# A nanobody against the ribosome maturation factor RimM

The target was RimM from Sphingomonadales, a protein that helps the small ribosomal subunit mature. Its site lay toward the C-terminus of the sequence shown, where hydrophobic strand and loop residues sit beside a short helix and several acidic side chains. All structures and binding outcomes described here were computed, not measured.

Target sequence: MSDRSVTLAVIIGAHGVTGEVRLKLFTDGVDSLKAHKRFNDGALTLKSVRDGPNGAIARFAEIADRTAAERVRGTELTVPRDALPPLAEGEYYHADLIGLPAVSTEGEALGSVVAVENFGAGDVIEIERPTGKRFMVPMFAVPEWGERVVIDAAFVE

Starting nanobody, 122 residues: QVQLVESGGGSVQPGGSLRLSCVVSGYASGIAVHGWFRQVPGKGLEWVSGILVSKDRPYYADSVKGRFTISQDNAKNTVYLQMNSLKPEDTAMYYCAAIYFNNEYNEVPVYWGKGTQVTVSS

Numbering is sequential along each chain, not an antibody scheme. Every residue named from F119 upward is the target's, and every lower one is the binder's. Initially, CDR2 covered the target's D152, A154 and F155, CDR3 lay across V124, M136 and P138, and framework aromatics met A121 and F140.

## CDR3 and CDR2 around the target's F155

Replacing F with V at position 101 was computed to be strongly unfavorable. This CDR3 phenylalanine had rested against the target's P138 and F155, and the variant could not be placed reliably. Valine probably lacked the reach to cover that hydrophobic surface.

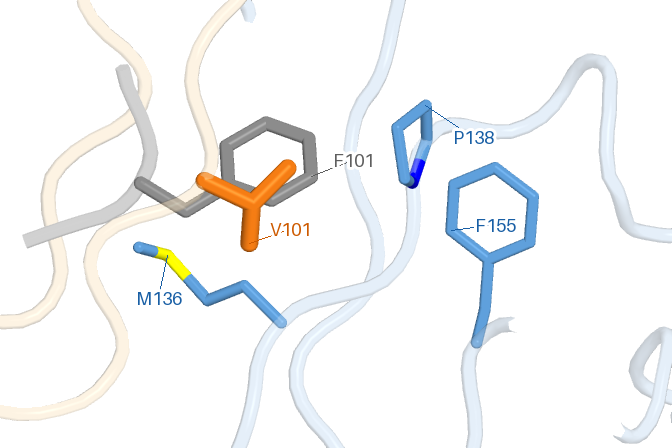
F to V at position 101 near the target's M136, P138 and F155, with the old side chain gray, the new one orange and target residues blue. These views use one predicted model apiece and draw its polar contacts as dashes; the discussion ignores those that don't recur across predictions.

With K to L at position 55, Y to R at 59 and V to I at 108, the modelled interface deteriorated sharply. K55 had hydrogen-bonded to the backbone of A154, which a leucine side chain cannot do. Y59 had lain against F140, A141 and F155 while bonding to D152, and V108 had touched F119, V124 and M136. No dependable pose emerged, and the blame could not be divided.

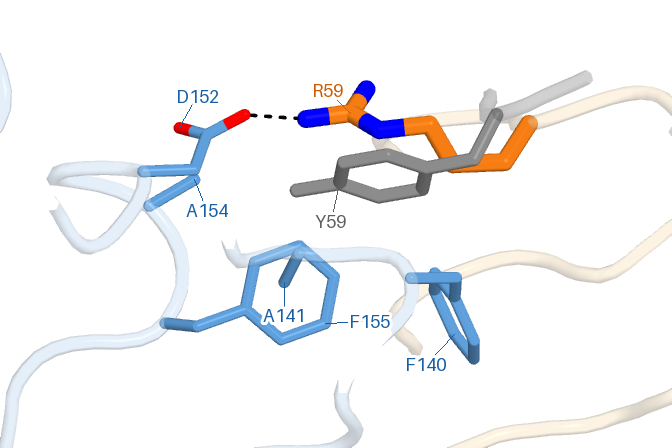
Y to R at position 59, with the target's F140, A141, D152, A154 and F155.

## CDR3 along the target's strands

The modelled interface improved with I to M at position 99 and N to Y at 103. Methionine met A121, as isoleucine had. Tyrosine kept the asparagine's hydrogen bond to E157 and added contact with F135, M136 and E157. The extra buried surface may have helped, although neither replacement was tested alone here. Both entered the running best.

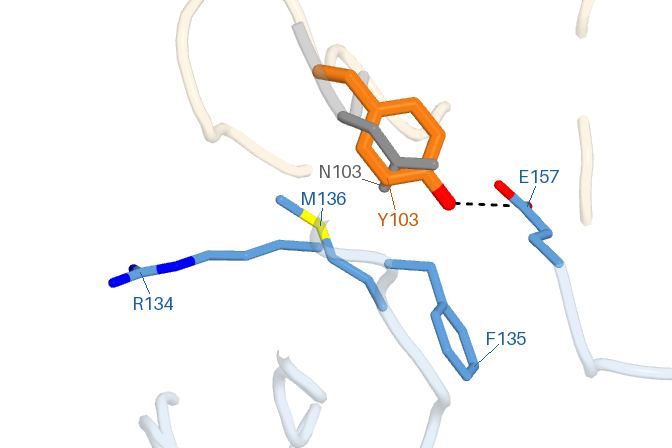
N to Y at position 103, with the target's R134, F135, M136 and E157.

N to H at position 106 left the modelled interface essentially unchanged. This CDR3 position exchanged contact with M136 for a hydrogen bond to E126, a natural partner for an imidazole, but Y103 lost its hold on E157. Gain and loss perhaps cancelled, and the replacement was not kept.

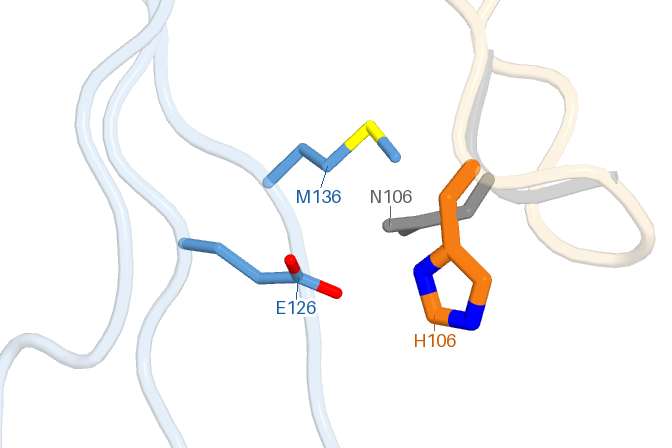
N to H at position 106, with the target's E126 and M136.

Combining Y to N at position 103, N to H at 106 and P to E at 109 was computed to be favorable. H106 again bonded to E126, this time while N103 bonded to E157, and F101 gained contact with M136. Position 109 had no lasting target partner as either residue. The smaller asparagine may have accommodated the histidine better, or removing proline may have relaxed the loop. All three were carried forward.

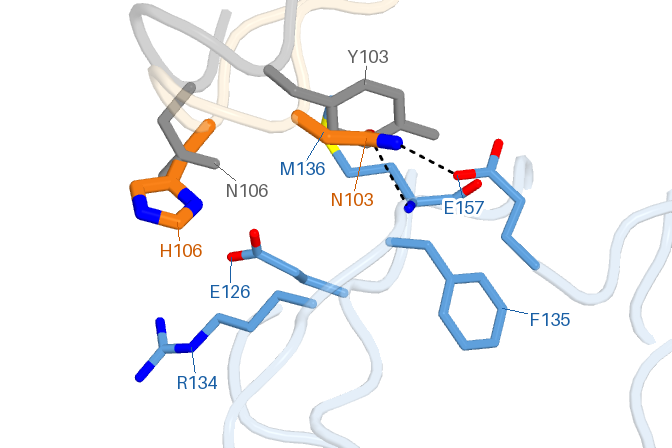
Y to N at position 103 and N to H at 106, with the target's E126, R134, F135, M136 and E157.

A steep deterioration of the modelled interface followed H to S at position 106. The histidine had leaned on and bonded to E126, whereas the serine variant had no trustworthy pose. Serine, shorter than either histidine or the original asparagine, may have reached neither E126 nor M136.

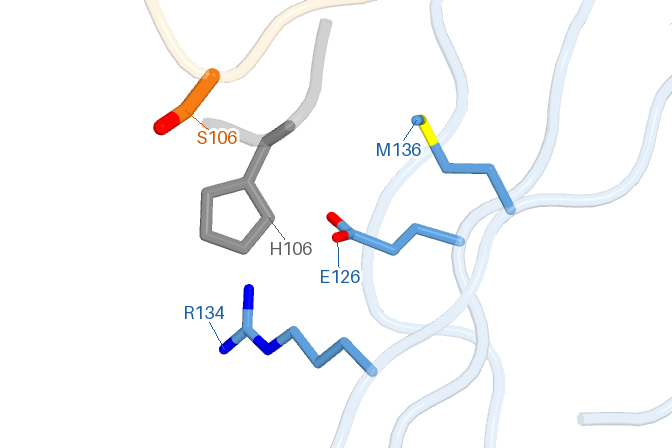
H to S at position 106, laid onto the earlier design's pose, with the target's E126, R134 and M136.

## CDR1 and the flanking contacts

H to R at position 34, in CDR1, was computed to be favorable and joined the running best. Neither side chain touched the target consistently. Elsewhere, I31 gained contact with E157, F101 with V124 and H106 with R134, while R57 stopped resting against D152 but kept their salt bridge. The effect was presumably indirect, perhaps a resettling of the loops.

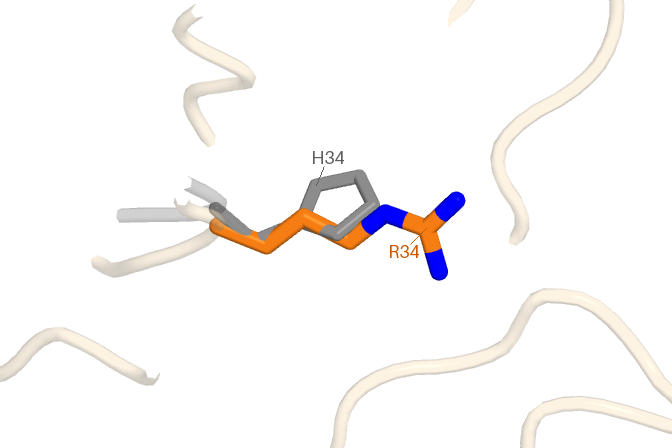
H to R at position 34, with no target residue close enough to be drawn.

R to K at position 57 together with Y to E at 105 was computed to be about neutral. Lysine preserved the CDR2 salt bridge to D152, though not the contact with A154, and position 105 stayed clear of the target. Either positive side chain appeared to serve, and the running best stood.

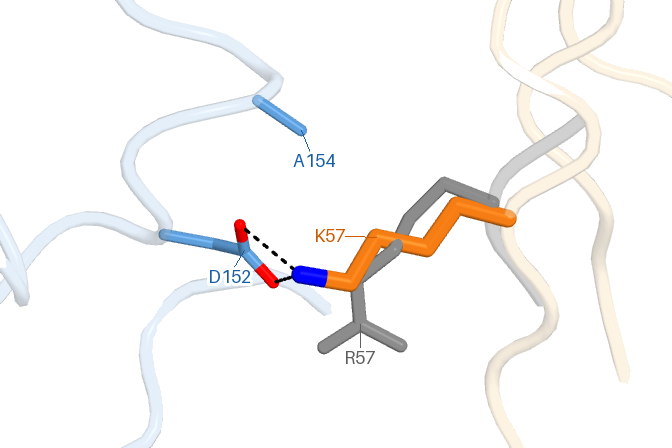
R to K at position 57, with the target's D152 and A154.

The modelled interface fared much the same after M to I at position 99. Both hydrophobic side chains met A121. V108 lost contact with V124 and V110 with F119, at no evident cost, so methionine seemed inessential in this setting, though it was retained.

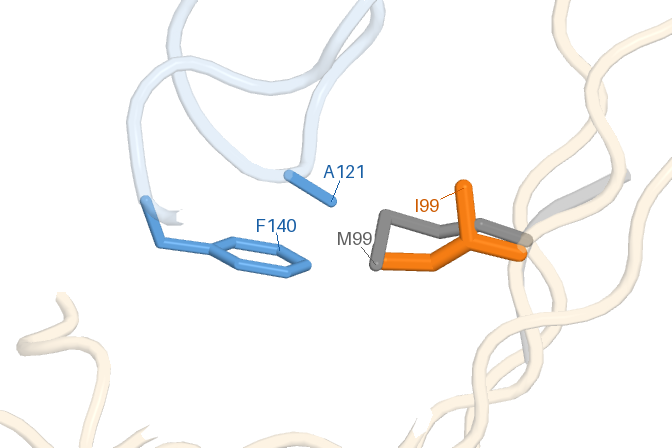
M to I at position 99, with the target's A121 and F140.

A to P at position 32 was computed to be highly unfavorable. The alanine had no persistent target contact, yet the variant could not be positioned with confidence. Contacts did not explain this; proline restricts the backbone and may have distorted CDR1 between I31 and V33, which both touched the target.

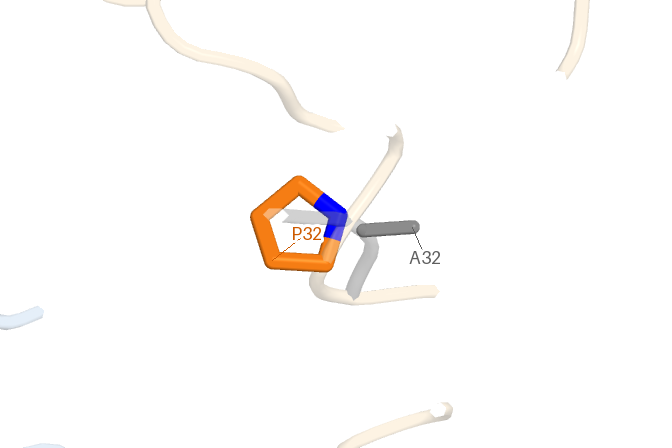
A to P at position 32, laid onto the earlier design's pose, with no target residue close enough to be drawn.

## CDR3 beside the target's M136

With I to V at position 31 and F to R at 101, the modelled interface deteriorated greatly, and no reliable pose remained. I31 had touched E157, and F101 had by now come to cover V124, M136 and P138. Putting a charge on that nonpolar patch was the likelier problem, though shortening position 31 could have contributed.

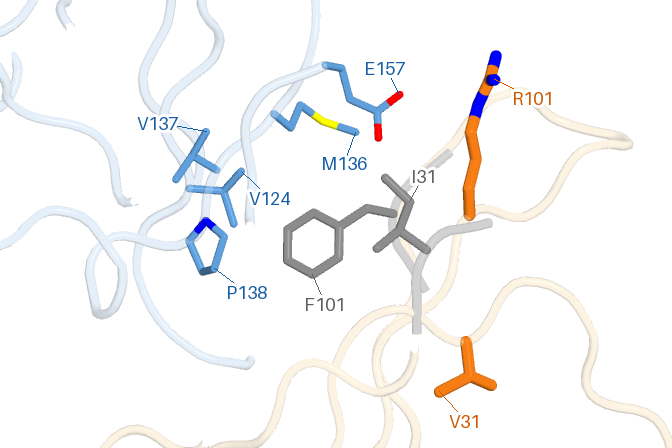
F to R at position 101 and I to V at 31, laid onto the earlier design's pose, with the target's V124, M136, V137, P138 and E157.

On its own, F to P at position 101 was computed to be very unfavorable. The binding arrangement became uncertain. Like valine, proline is nonpolar but probably too small to span V124, M136 and P138, and it also constrains the loop.

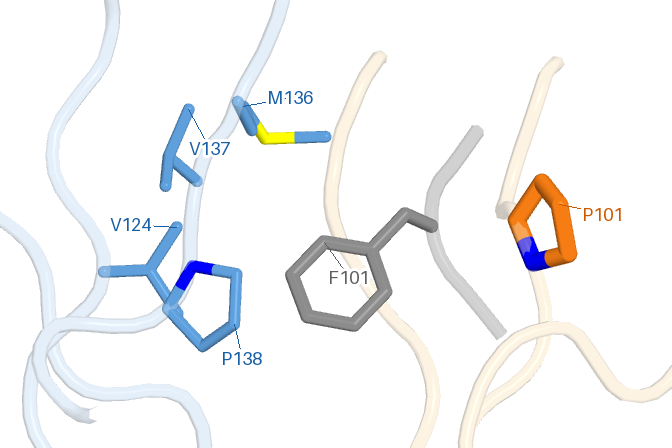
F to P at position 101, laid onto the earlier design's pose, with the target's V124, M136, V137 and P138.

A variant carrying A to P at position 32, M to I at 99 and N to Y at 103 made the modelled interface deteriorate markedly. In the running best, N103 touched F135 and bonded to the backbone of M136. Tyrosine kept both interactions and added contact with M136 and E157, while I99 still met A121. However, I31 came away from E157, F101 from M136 and V110 from F119. Proline, again without a target partner, was the main suspect, having been damaging alone.

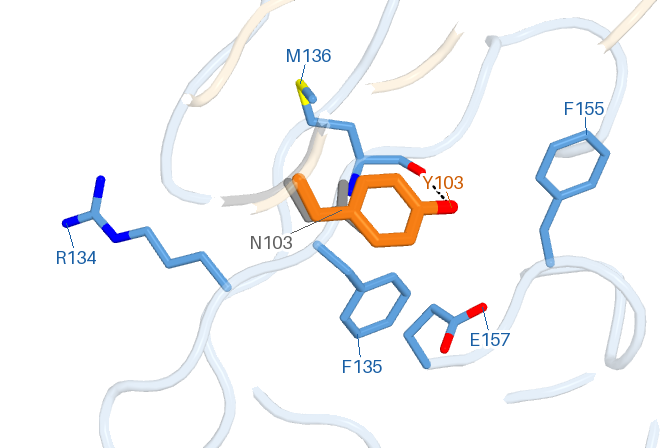
N to Y at position 103, with the target's R134, F135, M136, F155 and E157.

L to I at position 52 with N to K at 103 was computed to be strongly unfavorable. In CDR2, isoleucine met A154 and F155 as leucine had. Lysine formed a salt bridge with E157 but gave up F135 and the M136 backbone, while Y59 lost F155 and V108 lost M136. The new ion pair apparently did not compensate, though the branched isoleucine might also have disturbed its neighbors.

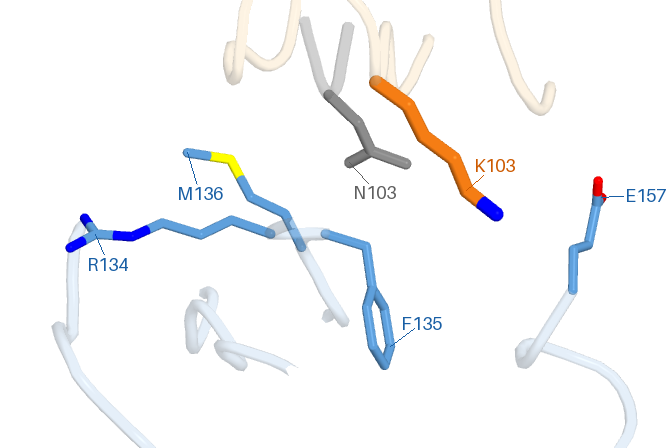
N to K at position 103, with the target's R134, F135, M136 and E157.

## CDR2 against the target's D152 and helix

The modelled interface deteriorated severely with I to A at position 31, L to Y at 52 and Y to F at 59. No credible pose was obtained. Alanine may have fallen short of E157, tyrosine may have crowded A154 and F155, and phenylalanine lacked the hydroxyl that had bonded to D152. These effects could not be separated.

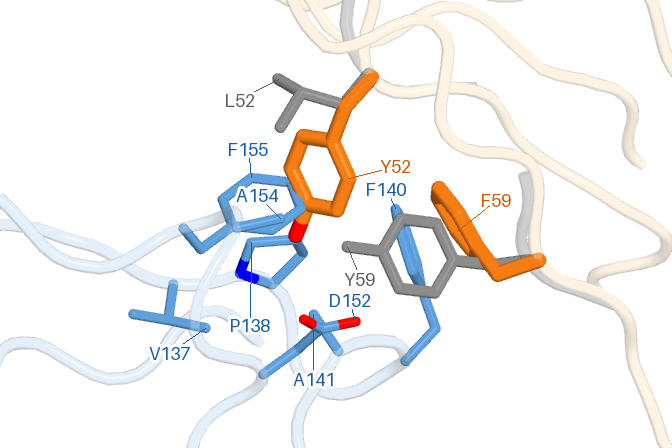
Y to F at position 59 and L to Y at 52, laid onto the earlier design's pose, with the target's V137, P138, F140, A141, D152, A154 and F155.

Together, R to T at position 57, Y to F at 59 and F to L at 101 were computed to be highly unfavorable. T57 still touched A154 and F59 kept the tyrosine's neighbors, but both the salt bridge and the hydrogen bond to D152 disappeared. L101 reached only P138. I31 also lost E157, M99 lost A121 and V108 lost V124. An unpartnered aspartate and poorer hydrophobic cover could both have contributed.

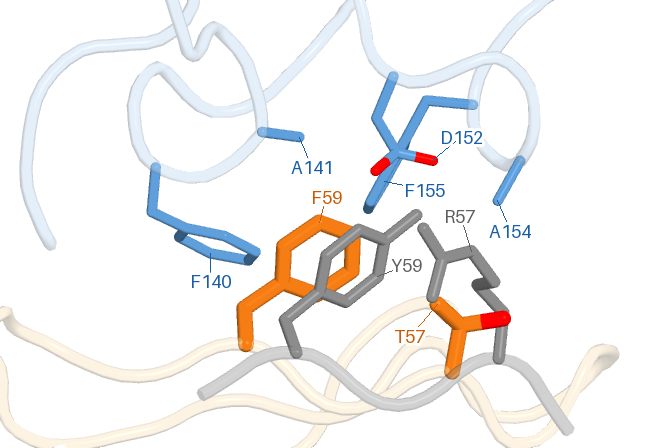
Y to F at position 59 and R to T at 57, with the target's F140, A141, D152, A154 and F155.

## The interface as a whole

The best design overall was the variant that introduced R34. It differed from the start by H to R at position 34, I to M at 99, N to H at 106 and P to E at 109. Its modelled interface was greatly improved, though predicted with only moderate confidence.

Final sequence: QVQLVESGGGSVQPGGSLRLSCVVSGYASGIAVRGWFRQVPGKGLEWVSGILVSKDRPYYADSVKGRFTISQDNAKNTVYLQMNSLKPEDTAMYYCAAMYFNNEYHEVEVYWGKGTQVTVSS

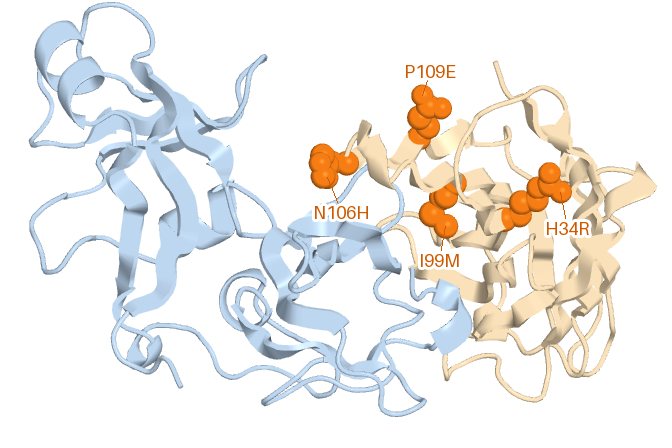
The whole final complex, with the target pale blue, the binder pale orange and the side chains that differ from the start as orange spheres.

The predictions favored a large hydrophobic side chain at binder position 101, over the target's V124, M136 and P138, and only phenylalanine fared well there. Around it, they favored histidine at 106 facing E126 and asparagine at 103 against the M136 backbone, although tyrosine had served at 103 earlier. Position 99 accepted methionine or isoleucine against A121, and arginine at 34 seemed to help indirectly.

On the CDR2 side, the favored designs paired the target's D152 with a positive charge at 57 and the hydroxyl of Y59, while L52 and K55 met the helix, though none of these was tested singly. V33, F37, W47, V108, V110 and W112 supplied further nonpolar cover, mostly without being probed.

The clearest things to avoid, by these predictions, were small residues at 101, serine at 106 and proline at 32. Less certainly, they argued against a charge at 101 or 103 and against leaving D152 without polar partners.